Biochemist: The target is a penicillinase repressor from Bombilactobacillus: MKRLTRRETDIMHVLWNATEALSARDIAQANPEISQNTIQSLIKKLLDENFIKVDGFKSTGTIYTRKFVPNISEQEYFFTTVSKKSFQKYLTAFITDNNNARELQDLKTKVNKRLKELQ

The starting binder is this antibody Fv: VH: DVQLVESGGGLVQPGGSRKLSCAASGFTFSKFQMHWVRQAPEMGLEWVAYIFPGGGLAYYGDTVKGRFTISRDNPKNTLFLQMTSLRSEDTAMYYCARNHPVFGFPVRAMAYWGQGTSVTVSS VL: NIMLTQSPSSLAVSAGERVTMSCKSTQSLFRSLSNINYLAWYQQKPGQSPKLLIYWASIRDSGVPDRFTGSGSGTDFTLTINSVQPEDLAVYYCHQSYRGHTFGGGTKLEIK

The predicted pose of the binder on its target:
């Protein structure tokens, strides 16, 4: 199974953005709209599907809890789950509906850099 | 246009407390990780804290851990830094900063900075 | 904790010269999962807030002139300014976001 649900994607975004391995409690604190029981269930699914892995433990006194890290990058997930046709459609919508000129200029700069490399 | 405006600085005695604010505009504030970074007079930059978009998870630099609390009010587009047990070495310009996404992906770098608010801890 | 050491601490050059400055990390900043070095460069002109120049070691932020080039990987990183301009007078900071966040001590660039 390669496609994440919305809830699973929310968890993965937290893990991809974190500069630390996160416990289940950390993940729940970053996703306050999701119940603790649901977080535990989603973590189990993500572990079973190898989207995350255990990397260390967090001590809370006499108890050690597992910490998790991503096992796939956000870029890798995106490029393995989105068809070229779908990507072009989303890219067009992203550009057309984007009101952030700095983001659009950044994209233009990267496209121009790549074009120069292909000369 | 993205704007970040810090306020709440000033003179404070050692051991005192101060709460800094950062008013954000020009972007969907609740979608972005936010940072505080400080700079002592004639010194380099020191990262202070960051907070996740949802507001429930935050991380701190070792020099401020246990004394400072970063928080956010997403409906009001405002970031806060609650400082307690202030020391002379906390004297600095305090900057609010936003992460820079590429295509919505986090870059883990700070592309947008406020002008800063000055905190002076002196007896 | 990851420490960043910048060198030199300061330098002065004439306009038009090439400038190279170093940032060295006590640990690798390369994350194989993403194929990214989590190292950024910032410029701080006198009296101003920092400005992002380079992220992911080598990618120029929008609006940053081509004369600024970031390079390096792992523990050793370089910022190069090809043909320095008078407006480049600033302190330059490197910043790691591989684990937590750390800034280097800065390199002060002066124009003779």
């Amino acid at each position: 199974m390669k496609r994440l649900t919305r809830r699973e994607t929310d968890i993965m975004h937290v893990l991809w953005n974190a500069t630390e391995a996160l416990s289940a409690r950390d993940i729940a604190q970053a996703n306050p709209e999701i119940s603790q029981n649901t977080i535990q269930s989603l973590i189990k699914k993500l572990l079973d599907e190898n989207f995350i892995k255990v990397d260390g433990f967090k001590s809370t006194g006499t108890i050690y809890t597992r910490k998790f890290v991503p096992n796939i990058s956000e870029q890798e997930y995106f490029f393995t789950t989105v068809s070229k046709k779908s990507f072009q459609k989303y890219l067009t919508a992203f550009i057309t509906d984007n009101n952030n000129a700095r983001e659009l200029q950044d994209l233009k700069t990267k496209v121009n850099k790549r074009l120069k490399e292909l000369q | 246009d993205v704007q970040l405006v810090e306020s709440g600085g000033g003179l404070v005695q050692p051991g005192g407390s101060r709460k800094l604010s950062c008013a954000a505009s020009g972007f969907t504030f609740s979608k972005f990780q936010m940072h505080w970074v400080r700079q002592a007079p004639e010194m380099g930059l020191e990262w202070v804290a960051y907070i996740f978009p949802g507001g429930g998870l935050a991380y701190y630099g070792d020099t401020v851990k246990g004394r400072f609390t970063i928080s956010r009010d997403n409906p009001k587009n405002t970031l806060f830094l609650q400082m307690t047990s202030l020391r002379s070495e906390d004297t600095a310009m305090y900057y609010c900063a936003r992460n820079h996404p590429v295509f919505g992906f986090p870059v883990r770098a700070m592309a947008y900075w406020g002008q800063g608010t000055s905190v002076t801890v002196s007896s | 904790n990851i420490m960043l050491t910048q060198s030199p601490s300061s330098l002065a050059v004439s306009a038009g010269e090439r400038v190279t400055m170093s940032c060295k990390s006590t640990q690798s900043l390369f994350r194989s999962l993403s194929n990214i070095n989590y190292l950024a460069w910032y410029q701080q002109k006198p009296g101003q807030s920092p400005k992002l120049l380079i992220y992911w070691a080598s990618i120029r932020d929008s609006g940053v002139p081509d004369r600024f080039t970031g390079s390096g990987s792992g523990t050793d990183f370089t910022l190069t300014i090809n043909s320095v301009q008078p407006e480049d007078l600033a302190v330059y900071y490197c910043h790691q976001s591989y684990r937590g966040h750390t800034f280097g001590g800065g390199t002060k660039l002066e124009i003779k």

Where do they meet?

Structural biologist: Numbering runs sequentially along each chain, with H: and L: marking the antibody's heavy and light chains and target residues left unprefixed. CDR-H2 covers a helix-and-loop surface from V14 to A30. CDR-H3 reaches both W16 to T19 and the helix bearing E74 and F78, while CDR-L1 rests against P70 to S73. All structures and effects here come from comparing computed predictions, not from measurements.

Biochemist: What does H:P106T do?

Structural biologist: The calculation strongly favors it. In CDR-H3, proline simply leans on N17. Threonine keeps that contact, hydrogen-bonds to N17 and adds a backbone hydrogen bond to E74. The gain probably comes from supplying a hydroxyl and a backbone NH, both of which proline lacks. This becomes the best design so far.

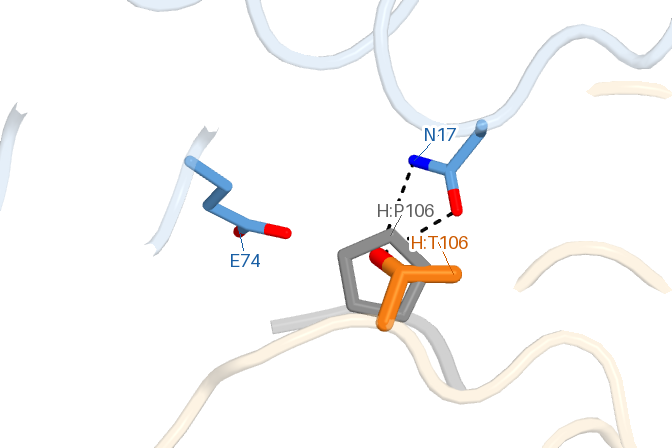
H:P106T beside N17 and E74, with the old side chain gray, the new one orange and target residues blue. Each close-up shows one of several predicted models, with close polar atoms joined by dashes; a bond that most other predictions lack is treated as absent in the text.

Biochemist: And adding L:L33H+L:D61A?

Structural biologist: That mutant is heavily disfavored, so it is dropped. L:L33 lies along P70, N71, I72 and S73, whereas histidine keeps only P70 and N71, although L:H101 picks up T19. Position L:61 has no stable contact either way. Leucine may fit this loop better than a polar ring, but the mutations are not separated.

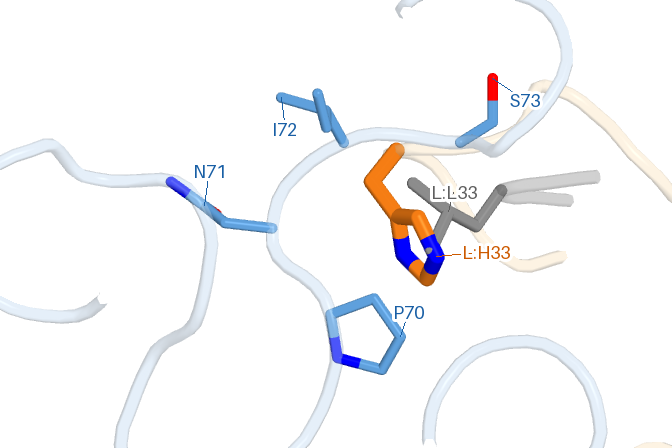
L:L33H beside P70, N71, I72 and S73.

Biochemist: How about H:F52K+H:L57N?

Structural biologist: It is strongly disfavored and discarded. In CDR-H2, H:F52 covers V14, A18 and A30, and H:L57 sits against L22, D26, Q29 and A30. The mutant cannot be placed reliably, so its contacts are unknown. Charged and polar replacements plausibly suit this largely nonpolar patch poorly.

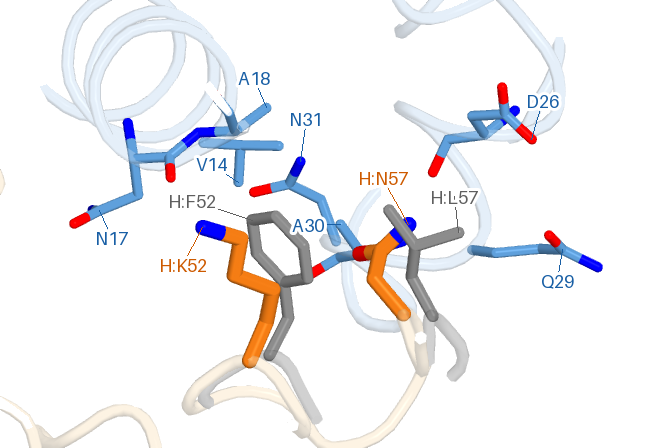
H:F52K+H:L57N overlaid on the earlier pose, near V14, A18, D26, Q29 and A30.

Biochemist: What happens with H:G56T+H:R108H?

Structural biologist: The calculation disfavors it, and neither mutation stays. H:T56 hydrogen-bonds with Q29, which glycine only grazes. In CDR-H3, arginine bonds to the backbone of W16 and A18, while histidine bonds to that of W16 and N17. Other hydrogen bonds appear, but H:F52 loses A30, L:L33 loses S73 and L:G100 loses its bond to T19. The additions apparently do not repay those losses.

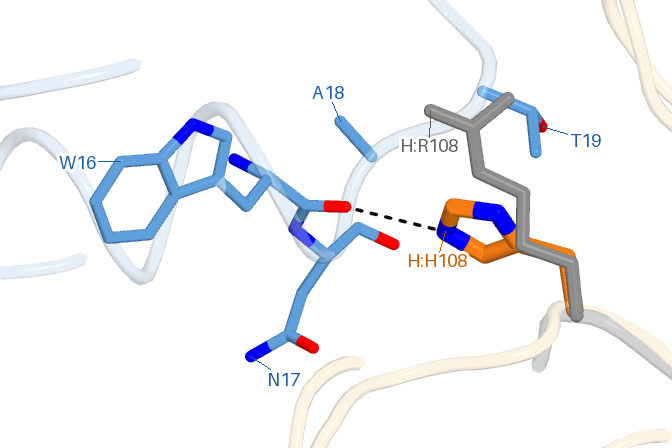
H:R108H with W16, N17, A18 and T19.

Biochemist: And L:S34K alone?

Structural biologist: It is disfavored by a wide margin and set aside. This CDR-L1 serine just brushes S73 and Q75, and the lysine mutant has no trustworthy pose. Extra length or positive charge may be unwelcome here, though such faint contacts do not explain so large an effect.

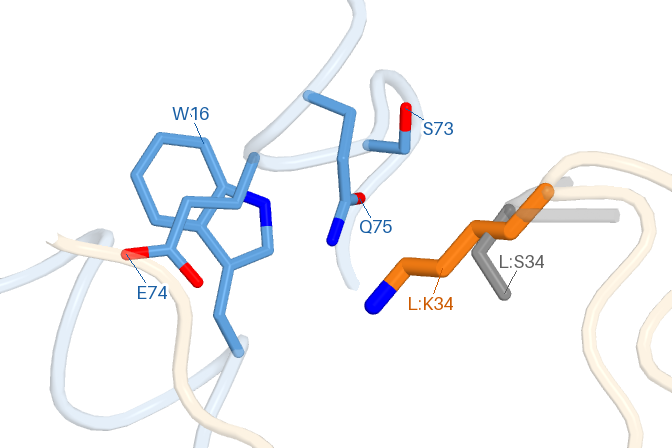
L:S34K overlaid on the earlier pose, near W16, S73, E74 and Q75.

Biochemist: What about H:Y50Q+H:F105E?

Structural biologist: This pair is disfavored and not kept. In CDR-H2, glutamine gives up the tyrosine's hydrogen bonds to T19 and E20. In CDR-H3, phenylalanine nestles against E74, Q75 and F78, while glutamate finds no lasting partner. H:T106 also loses its bond to E74, though contacts form elsewhere. A carboxylate seems a poor match for a patch that is both acidic and aromatic.

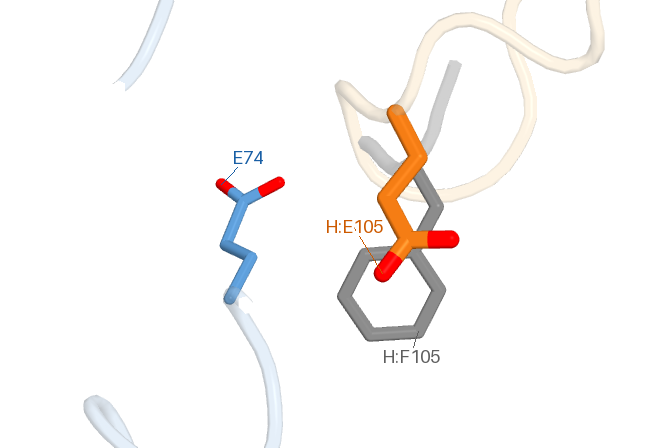
H:F105E near E74.

Biochemist: How does H:Y50D+L:R99Q compare?

Structural biologist: The calculation is essentially indifferent, so the best design so far stands. Aspartate loses the bonds to T19 and E20, while H:Y59 gains one to E20. Position L:99 skims T19 with either residue. H:Y50 thus looks replaceable in this setting, which points toward H:F105E as the previous mutant's problem, without proving it.

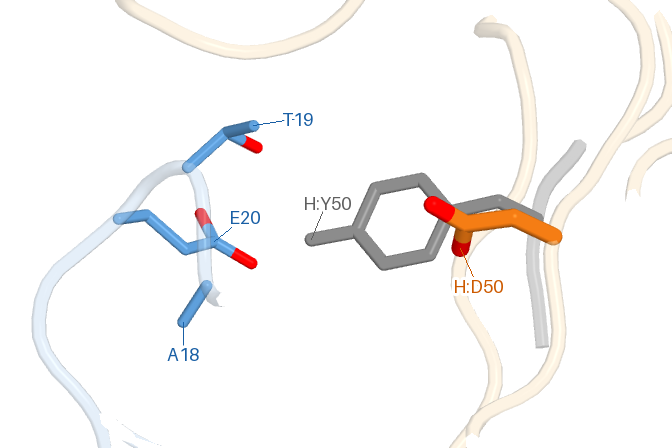
H:Y50D with A18, T19 and E20.

Biochemist: And H:Y59T+L:H101R?

Structural biologist: It comes out disfavored and is left behind. The ring of H:Y59 rests on E20, which the shorter threonine hardly reaches. In CDR-L3, histidine and arginine alike only graze T19. Lost tyrosine packing is the visible candidate, but the added charge could also matter.

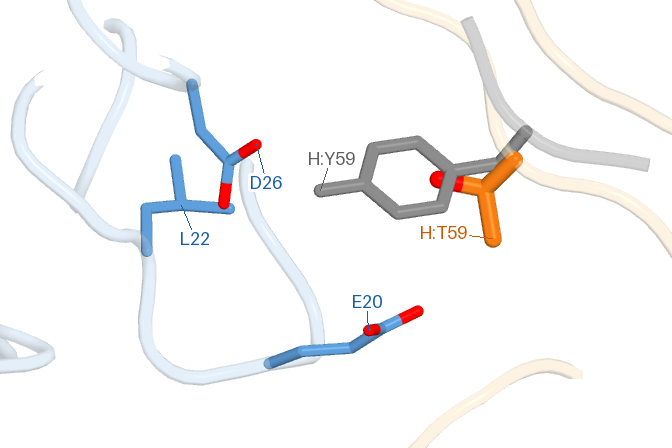
H:Y59T with E20, L22 and D26.

Biochemist: What comes of H:G54N+H:F105D?

Structural biologist: The calculation strongly disfavors it, so it goes no further. H:N54 gains a hydrogen bond to the backbone of A30, but H:D105 trades aromatic packing for a negative charge close to E74. H:T106 loses its N17 packing and E74 bond, despite new contacts for H:F103 and H:Y112. Both mutants with an acid at H:105 fare worse, consistent with lost packing and repulsion.

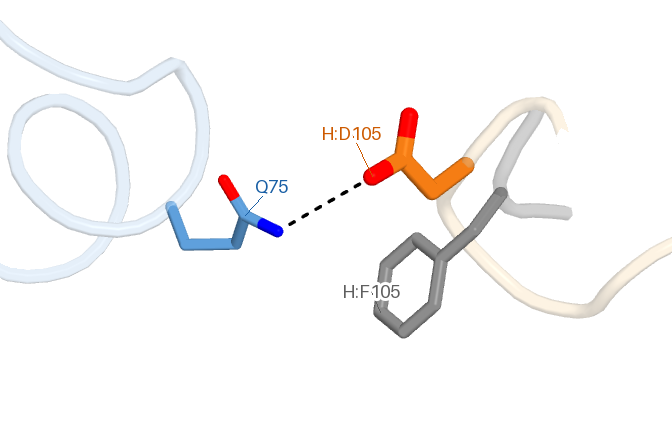
H:F105D near Q75.

Biochemist: What about H:Q33V+L:S34D?

Structural biologist: This mutant is favored, and both mutations join H:P106T in the best design so far. Before and after, H:33 in CDR-H1 merely brushes N17, and L:34 brushes S73 and Q75. Elsewhere, H:F103 gains packing against Y90. The local contacts do not explain the improvement, and neither mutation can take sole credit.

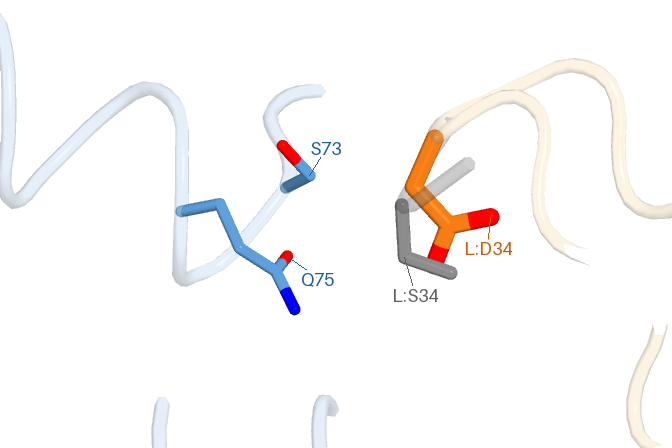
L:S34D beside S73 and Q75.

Biochemist: On that background, what does H:F52V+H:R108S do?

Structural biologist: It is sharply disfavored and rejected. Phenylalanine here spans V14, N17 and A18, while valine reaches only A30. Serine loses the arginine's bonds to the W16 and A18 backbone and its packing against T19. Shrinking both side chains probably leaves this stretch poorly held.

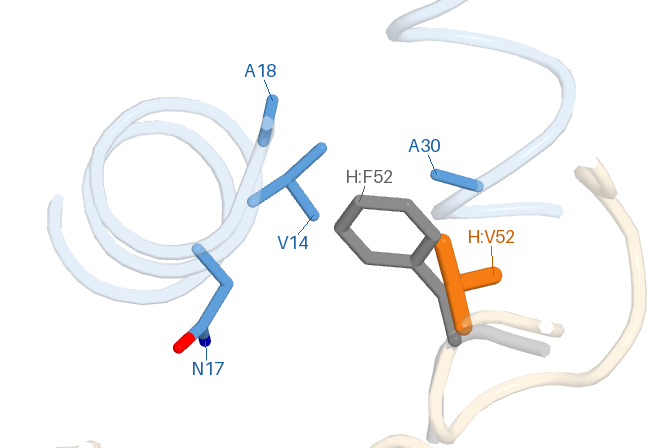
H:F52V with V14, N17, A18 and A30.

Biochemist: And L:L33E+L:G100D?

Structural biologist: The calculation heavily disfavors this pair, and it is not retained. The pose moves, with L:E33 leaving P70 to S73 for a salt bridge with K53. L:D100 keeps the backbone bond to T19 but brings its charge near E20, and H:F103 loses Y90 and F94. The salt bridge seemingly cannot offset the lost packing and likely repulsion.

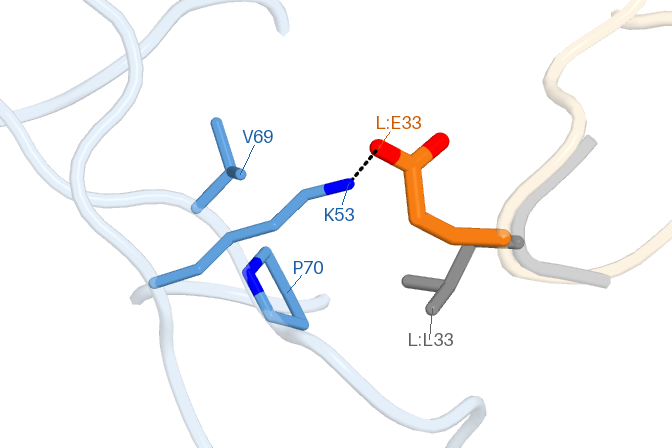
L:L33E with K53, V69 and P70.

Biochemist: How does H:G104F fare?

Structural biologist: It is neither favored nor disfavored to any clear degree, so glycine stays. Glycine scarcely meets E74, whereas phenylalanine lies against Y90. The added contact brings no evident benefit, perhaps because replacing glycine costs CDR-H3 some conformational freedom.

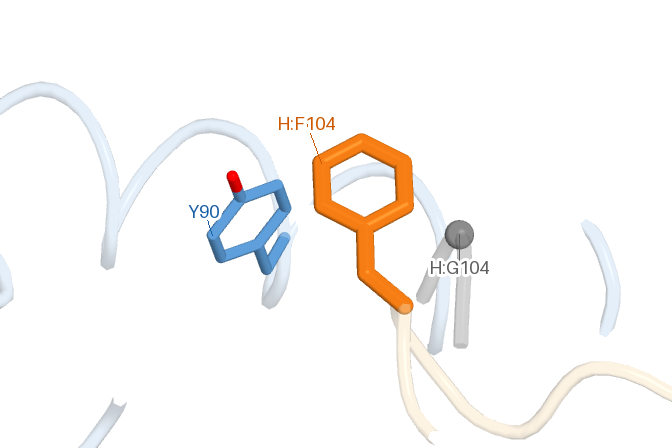
H:G104F beside Y90.

Biochemist: What about H:G54A+H:P101K?

Structural biologist: The calculation favors it, and both mutations are kept. Glycine only skims A30 and P32, while alanine's methyl settles against P32. Position H:101 makes no persistent contact either way, though removing proline may let CDR-H3 adjust. H:T106 gains a side-chain hydrogen bond to E74, while H:R108 loses its bond to W16. Either mutation could be responsible.

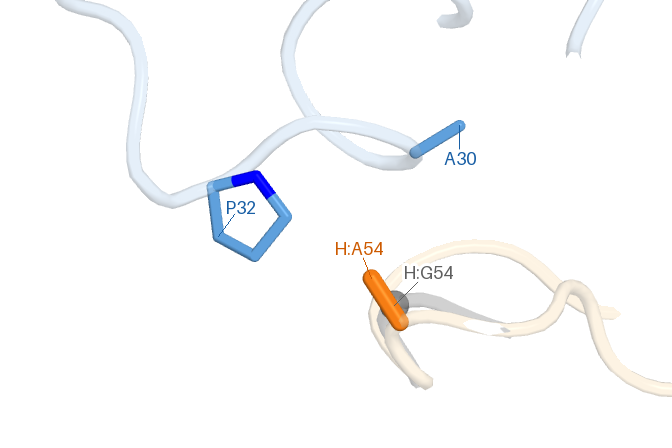
H:G54A with A30 and P32.

Biochemist: Which design is best overall?

Structural biologist: The one carrying H:Q33V+H:G54A+H:P101K+H:P106T+L:S34D, which is strongly favored over the start and has a confidently predicted interface. Its sequence is: VH: DVQLVESGGGLVQPGGSRKLSCAASGFTFSKFVMHWVRQAPEMGLEWVAYIFPAGGLAYYGDTVKGRFTISRDNPKNTLFLQMTSLRSEDTAMYYCARNHKVFGFTVRAMAYWGQGTSVTVSS VL: NIMLTQSPSSLAVSAGERVTMSCKSTQSLFRSLDNINYLAWYQQKPGQSPKLLIYWASIRDSGVPDRFTGSGSGTDFTLTINSVQPEDLAVYYCHQSYRGHTFGGGTKLEIK

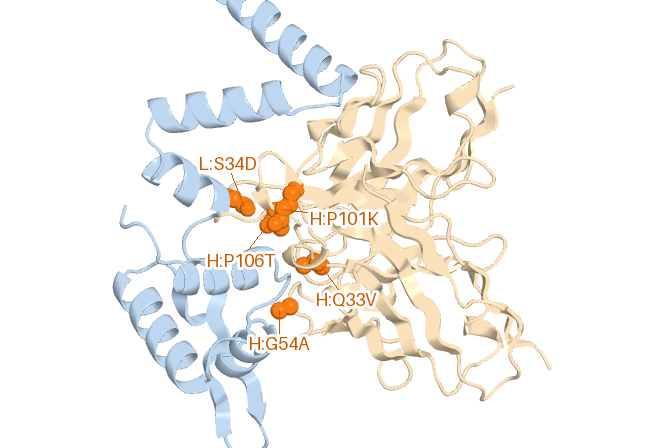
The whole final complex, with the target pale blue, the binder pale orange and side chains that differ from the start as orange spheres.

Biochemist: So what does this target want from a binder?

Structural biologist: The clearest predicted preference is threonine over proline at H:106, bridging N17 and E74. Mostly from paired mutations, the predictions also favor keeping hydrophobic side chains: H:F52 and H:L57 across V14 to A30, H:F105 against E74 to F79, and L:L33 along P70 to S73. They likewise favor the long reach of H:R108 to the A18 backbone and the ring of H:Y59 on E20. H:F103 contacts Y90 and F94, but is never varied.

Alanine suits H:54 in the favored design, while H:50 and H:104 appear tolerant. The predictions argue against acids at H:105 or L:100, near E74 and E20, against lysine at L:34, and against trading broad nonpolar packing for smaller or polar side chains, even when new hydrogen bonds or a salt bridge appear.